Researcher: The nanobody covers a largely helical surface, with adjoining loops, on a predicted Fe-Mo cluster-binding protein of the NifX family from Sharpea.

The target is: MKIAVPFENENVYSDFGSAKQFKVYNIEDQSIKSTQILDTKGIKFGALAVLLNEHDVKLVLLDEVSKGSASALKTNGIQYEEHVTGNCDSCVKEYLSREE

The starting nanobody is: QVQLQESGGGLVQAGGSLRLSCTYSGQTSNILLVGWFRQAPGKERETVATIIMEEGFTQYADAVKGRFTISRDNAKDTVYLEMNSLKPEDTAVYYCASFVYVAHGRFEMNWGQGTQVTVSS

Folding the sequences together gives this model.
């Protein structure tokens, strides 16, 4: 399964819809198997949900998200957790420790 | 299977107005959102405005807030971009794109051919 985080300088970027990059984590057996940086290429707002869907993302850990972007994520079958801040790797590891 | 056709581009003086149209056809009930994008020479394509088709939520790039309005007319299967107070910086090829559910949890981006907007000083 794949988890994405709006990404800037190793940290969660505060505004989902304006993120220029996502760090995408490939999760197998409750562990991080690989990561990649996904450039948004100027795509913003709810259109990001389609970009993430194209990359098979199923979950986004994010800080803030607009109503329109949240709606687009749900329609694309992407779950999200709000108010996630700090170092991206730490946030994903903490999430995985809660999901046994 | 959504097809897009843009129109309304052209040459306009700074301070002027244009209205772009994006007419879509095919399986239009599956369109999640429509967006207007632009690309100036030597720059990356950027999002100008988006509209979520079911709820009507709109979002705008900071550079165009207060000057551009995205809207839709369901009877005509058309999304508009009303551009007012145009500046030379708005000169670009403008694209509409639809983001469409196709099957099996997959979405597809469909892009128009683009329409040139040129704002002279």
């Amino acid at each position: 399964m794949k988890i994405a985080v709006p990404f800037e300088n190793e940290n969660v970027y505060s505004d989902f819809g304006s993120a220029k990059q996502f760090k995408v984590y490939n999760i197998e057996d409750q562990s991080i198997k690989s990561t990649q940086i996904l450039d948004t290429k100027g795509i913003k707002f709810g259109a990001l949900a389609v970009l993430l869907n194209e990359h098979d993302v199923k979950l986004v850990l994010l800080d803030e998200v607009s109503k329109g972007s949240a709606s687009a994520l749900k329609t694309n079958g992407i779950q999200y957790e709000e108010h996630v801040t700090g170092n991206c790797d730490s946030c994903v590891k903490e999430y995985l420790s809660r999901e046994e | 299977q959504v097809q897009l056709q843009e129109s309304g581009g052209g040459l306009v003086q700074a301070g002027g107005s244009l209205r772009l149209s994006c007419t879509y056809s095919g399986q239009t009930s599956n369109i999640l959102l429509v967006g207007w994008f632009r690309q100036a020479p030597g720059k990356e394509r950027e999002t100008v405005a988006t509209i979520i088709m079911e709820e009507g939520f709109t979002q705008y790039a900071d550079a165009v807030k207060g000057r551009f309005t995205i809207s839709r007319d369901n009877a005509k299967d058309t999304v508009y971009l009303e551009m007012n107070s145009l500046k030379p910086e708005d000169t670009a090829v403008y694209y509409c794109a639809s983001f469409v559910y196709v099957a099996h949890g997959r979405f597809e981006m469909n892009w128009g051919q683009g329409t040139q907007v040129t704002v002279s000083s």

What holds them together?

Modeller: All structures and outcomes here are computed, not measured, and numbering is sequential along each chain. The nanobody's CDR1 and CDR3 cover nonpolar target residues including A47, V50 and A72, while CDR2 lies around the target's G68. Framework T47 hydrogen-bonds to the backbone of the target loop at G42 and K44.

Researcher: Does R to Y at position 106, in CDR3, make a weaker or stronger partner?

Modeller: Weaker, the prediction says. R106 forms a salt bridge with the target's D56, whereas the uncharged tyrosine only grazes the target's N53. Losing the charge pair probably explains it, and the start remains the working design.

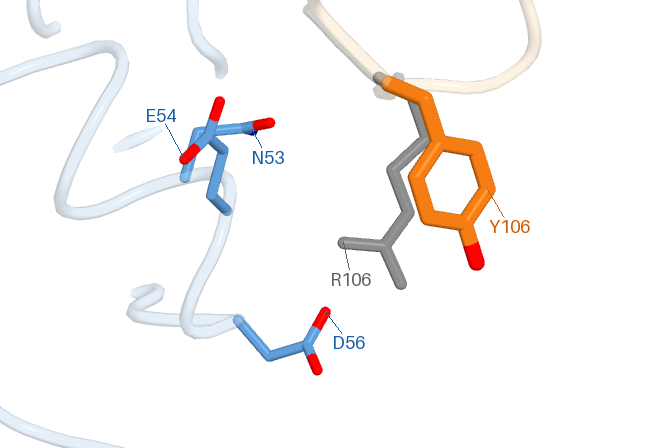
R to Y at position 106 near the target's N53, E54 and D56, with the old side chain gray, the new one orange and target residues blue. The close-ups each come from a single predicted structure, whose polar contacts are dashed; the text follows the consensus of the predictions, so the two can differ.

Researcher: Is the effect of R to I at position 106 positive, negative or null?

Modeller: Negative for predicted affinity. Isoleucine finds no lasting contact, and the neighboring F107 loses touch with the target's T75. Neither replacement can pair with the target's aspartate, so arginine stays.

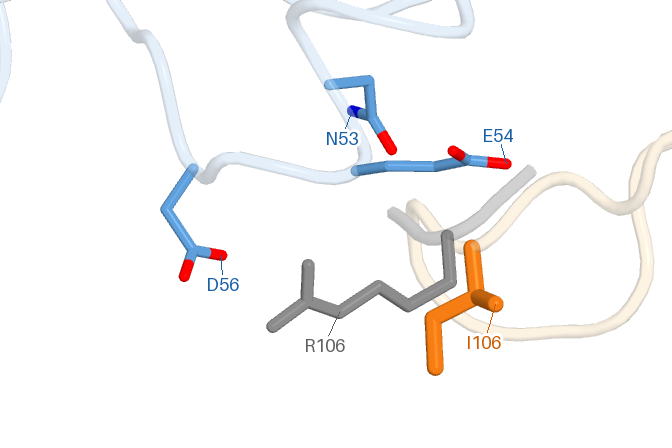
R to I at position 106, with the target's N53, E54 and D56.

Researcher: Does it bind better with T to Y at position 50, G to Q at 105 and M to E at 109?

Modeller: No, it is predicted to be far worse, with no reliable placement on the target. In the working design, CDR2's T50 skims the target's K44 and F45. In CDR3, G105 makes a backbone hydrogen bond to the target's N53, and M109 rests against its I43 and L51. Added bulk or a charge on that greasy patch could be responsible, but the three can't be separated.

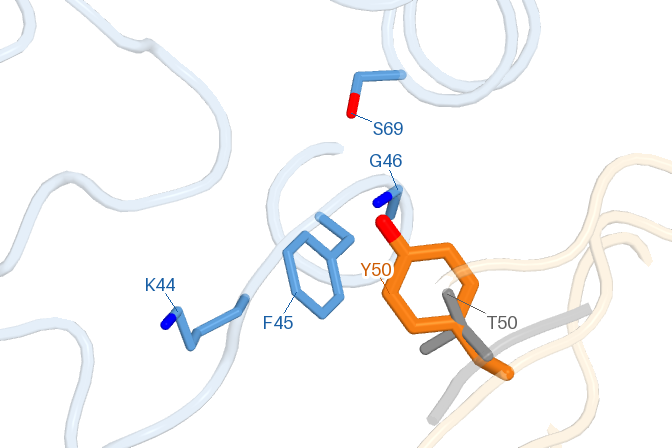
T to Y at position 50, laid onto the earlier pose, with the target's K44, F45, G46 and S69.

Researcher: Tell me what L to G at position 33, Q to R at 59, F to Y at 99 and M to N at 109 do to affinity.

Modeller: They lower it sharply in the prediction, leaving the pose uncertain. CDR1's L33 and CDR3's F99 normally cover the target's G46, A47 and V50, while CDR2's Q59 touches its F45 and hydrogen-bonds to S66 and S69. The set strips away nonpolar surface and adds polar groups, a plausible cause with no single culprit.

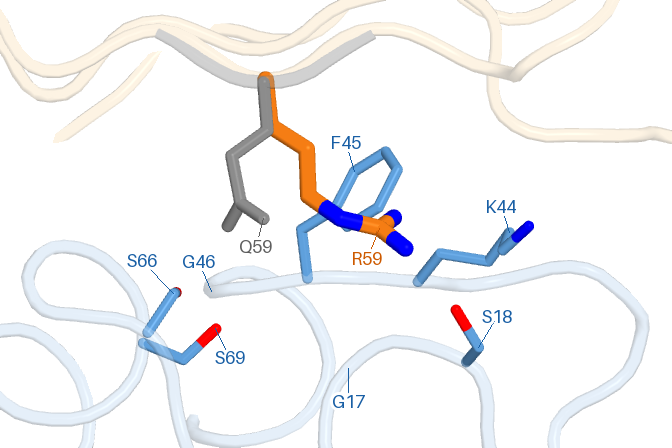
Q to R at position 59, laid onto the earlier pose, near the target's F45, S66 and S69.

Researcher: Would L to F at position 32, I to F at 52, F to I at 57 and M to I at 109 be a step backward?

Modeller: Yes, predicted binding worsens greatly, and no trustworthy pose emerges. CDR1's L32 originally meets the target's A72 and T75, while CDR2's I52 and F57 lie over its G68. All four substitutions stay hydrophobic, so shape may be the trouble.

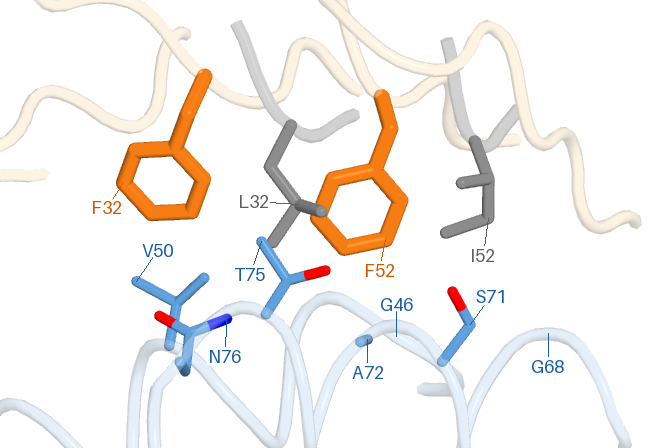
L to F at position 32 and I to F at 52, with the target's V50, G68, A72 and T75.

Researcher: Is the candidate with F to L at position 107 a weaker or stronger partner?

Modeller: Weaker, by prediction, and its placement is doubtful. CDR3's F107 spans the target's V50, T75 and N76, and its backbone hydrogen-bonds to N53. Leucine may be too small to bridge those residues.

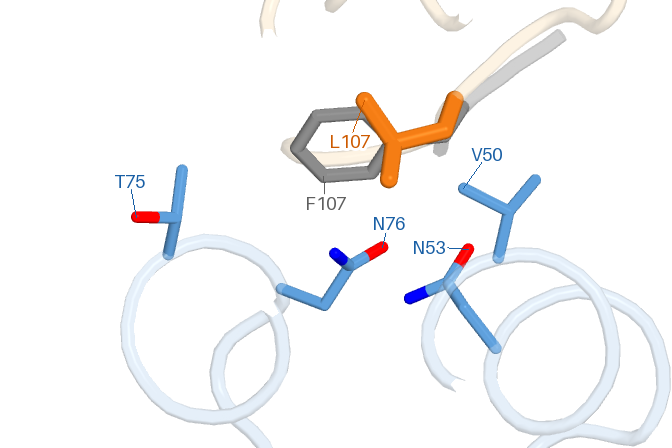
F to L at position 107, with the target's V50, N53, T75 and N76.

Researcher: Is the effect of I to V at position 52 positive, negative or null?

Modeller: Negative, as modelled. Isoleucine sits against the target's G68, while valine, a carbon shorter, only brushes G68 and S71. The looser fit may matter in this setting. We still work from the starting sequence.

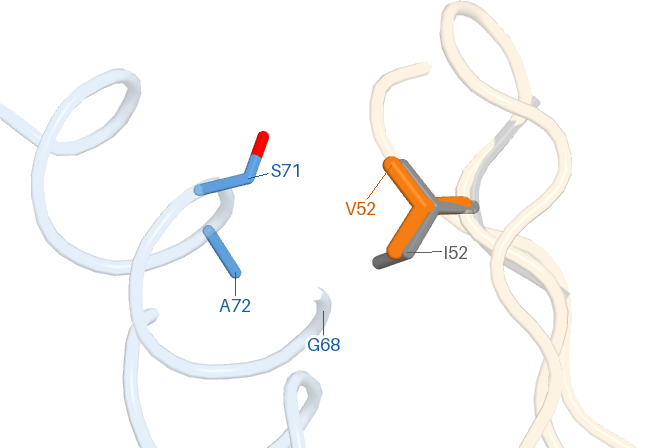
I to V at position 52, with the target's G68, S71 and A72.

Researcher: Does it bind better with L to F at position 32, V to I at 34, V to P at 102 and M to I at 109?

Modeller: Yes, it is expected to bind better, and this becomes the working design. F32 keeps the target's A72 and T75 and also reaches V50. CDR1's position 34 stays off the target, CDR3's P102 lightly touches the target's N53 and N76, and I109 gives up methionine's contacts. CDR3 settles differently: Y101 gains the target's T75, F107 trades T75 for E54, and both G105's hydrogen bond and R106's salt bridge disappear. No substitution gets sole credit, but F32 and I109 are tolerable here, casting suspicion on positions 52 and 57 in the earlier set that shared them.

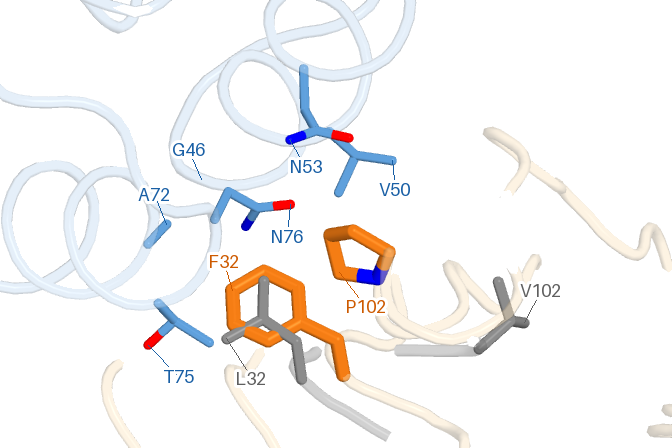
L to F at position 32 and V to P at 102, with the target's V50, N53, A72, T75 and N76.

Researcher: Tell me what F to L at position 99 does to affinity.

Modeller: It lowers predicted affinity a great deal, and no dependable pose remains. F99 lies on the target's A47 and V50. Since leucine is also hydrophobic, the ring's size and flat shape probably matter. Phenylalanine stays.

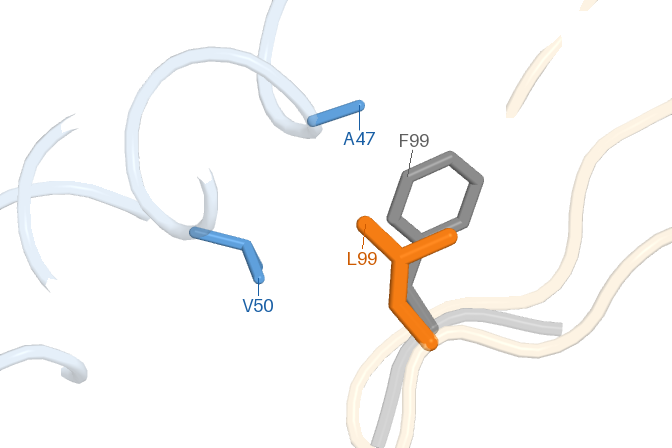
F to L at position 99, with the target's A47 and V50.

Researcher: Would L to N at position 33, Q to K at 59 and F to V at 107 be a step backward?

Modeller: Yes, a long one for predicted binding, with the docking unresolved. Asparagine would bring a polar group to the target's G46 and A47, and lysine a charge beside its F45. Valine would shrink a side chain that now covers the target's V50, L51 and E54. Any of these could contribute.

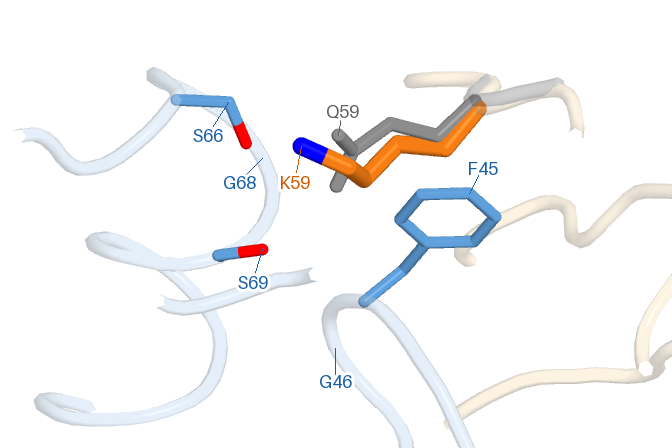
Q to K at position 59, laid onto the earlier pose, near the target's F45, S66 and S69.

Researcher: Does T to L at position 50 give a weaker or stronger partner?

Modeller: Weaker, the model suggests, so threonine stays. Leucine does turn a glancing touch into real contact with the target's F45 and A47, and Q59 and F107 gain contacts too. But L33 loses the target's G46, F57 loses its S71, and the nanobody's E44 approaches the target's like-charged D39. The larger side chain may shift the binder at a net cost.

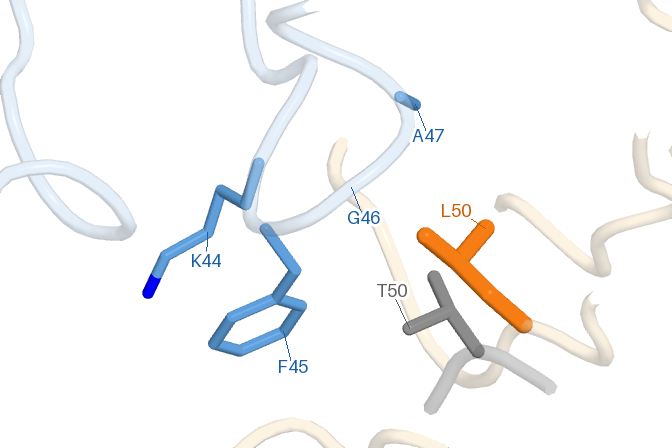
T to L at position 50, with the target's K44, F45, G46 and A47.

Researcher: Is the effect of L to I at position 33, I to S at 52 and E to P at 108 positive, negative or null?

Modeller: Positive for computed affinity, and all three enter the working design. I33 still covers the target's G46 and A47, S52 lets go of its G68, and CDR3's P108 meets its E54, where glutamate had no lasting contact. Framework F37 and F99 gain the target's I43, and Y101 gains N53, while F107 releases V50 and E54. Removing a negative charge near E54 may help, though that isn't isolated. Despite the valine result, contact from position 52 is dispensable in this combination.

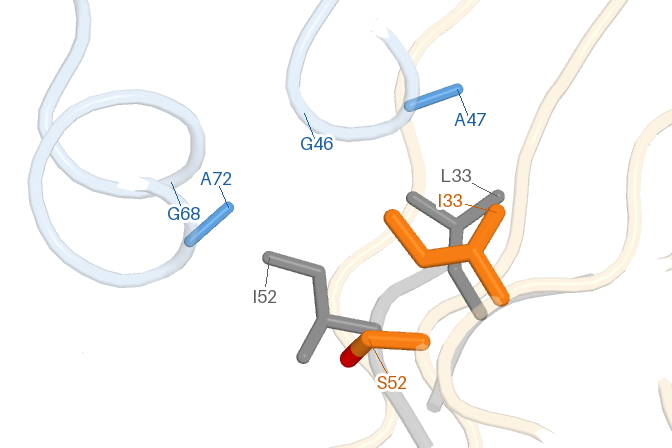
L to I at position 33 and I to S at 52, with the target's G46, A47, G68 and A72.

Researcher: Does it bind better with F to L at position 57?

Modeller: Yes, better in the prediction, so L57 is carried forward. Phenylalanine touches the target's G68 and S71, and leucine keeps only G68. The contacts don't explain the gain.

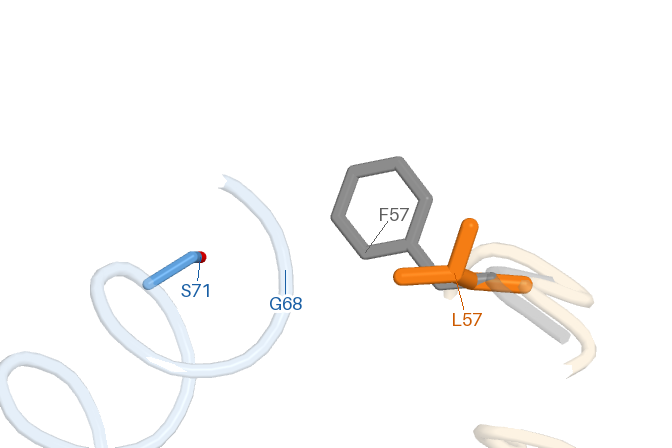
F to L at position 57, with the target's G68 and S71.

Researcher: Tell me what F to V at position 32, L to V at 57, Q to R at 59 and F to I at 99 do to affinity.

Modeller: They lower it steeply, as computed, and the binder has no convincing placement. Smaller side chains replace those covering the target's A72 and T75, its G68, and its I43, A47 and V50, while arginine adds charge near F45. Losing the F99 ring again is suspect, though the others may contribute.

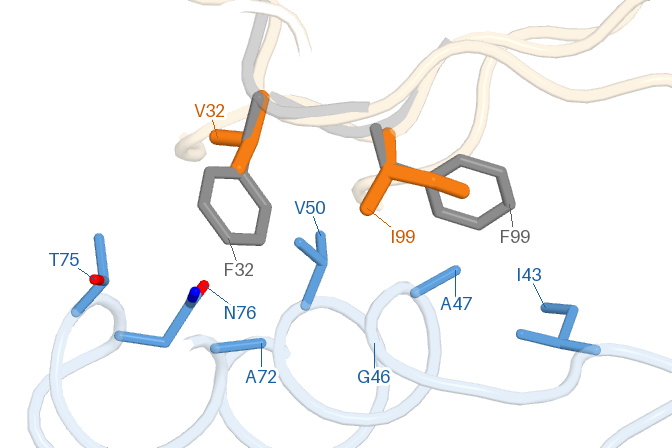
F to V at position 32 and F to I at 99, laid onto the earlier pose, with the target's I43, A47, V50, A72 and T75.

Researcher: Would V to L at position 100, in CDR3, be a step backward?

Modeller: No, predicted binding more or less stands still. Either side chain only skims the target's V50. P102 gains the target's N76 and I109 gains V50, but Y101 loses N53 and N76, perhaps an even trade. The working design keeps valine.

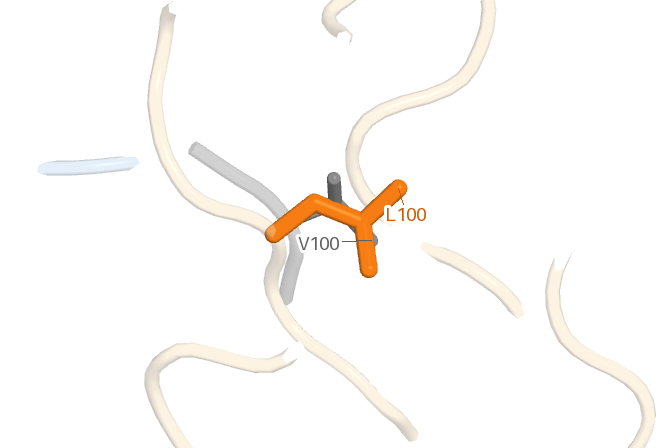
V to L at position 100, with no target residue close enough to be drawn.

Researcher: Do L to S at position 57, Q to K at 59 and Y to R at 101 make a weaker or stronger partner?

Modeller: Much weaker, by prediction. Serine loses the target's G68, and arginine holds none of tyrosine's contacts with its N53, T75 and N76. K59 still touches the target's F45, and P102 picks up N53. The lost packing probably outweighs that, though lysine isn't cleared.

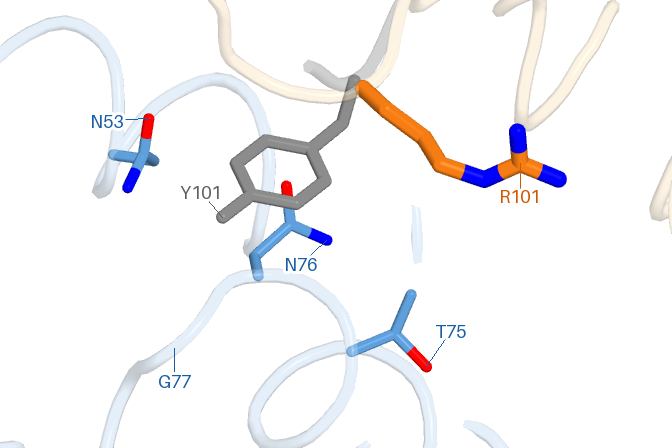
Y to R at position 101, with the target's N53, T75, N76 and G77.

Researcher: Which design comes out best, and what does this target want?

Modeller: The best is the working design completed by F to L at position 57. It has a confidently modelled interface and is predicted to bind far better than the start.

Its sequence is: QVQLQESGGGLVQAGGSLRLSCTYSGQTSNIFIIGWFRQAPGKERETVATISMEEGLTQYADAVKGRFTISRDNAKDTVYLEMNSLKPEDTAVYYCASFVYPAHGRFPINWGQGTQVTVSS

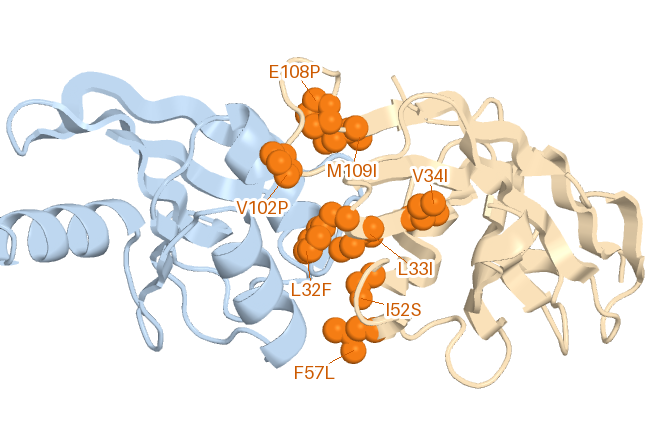
The final complex, with the target pale blue, the binder pale orange and side chains that differ from the start as orange spheres.

Modeller: The predictions favor well-fitted nonpolar side chains across the target's helices. The clearest preferences are phenylalanine at 99, over the target's I43, A47 and V50, and leucine rather than phenylalanine at 57, over its G68. Support for the following comes only from combinations: F32 against the target's A72 and T75, I33 against G46 and A47, Y101 against N53, T75 and N76, P108 against E54, and I109, which ends up against L51. Framework T47 and F37, never varied, hold the target loop from G42 to F45.

The predictions discourage leucine at 50 or 99. Replacing R106 or F107 also costs predicted affinity in the starting design, although neither is a main contact in the final one. Keep glutamine at 59, beside the target's F45: every candidate with arginine or lysine there fares far worse, though always alongside other substitutions. Above all, avoid sets of substitutions that shrink the central aromatic side chains or put polar groups on the target's nonpolar patch.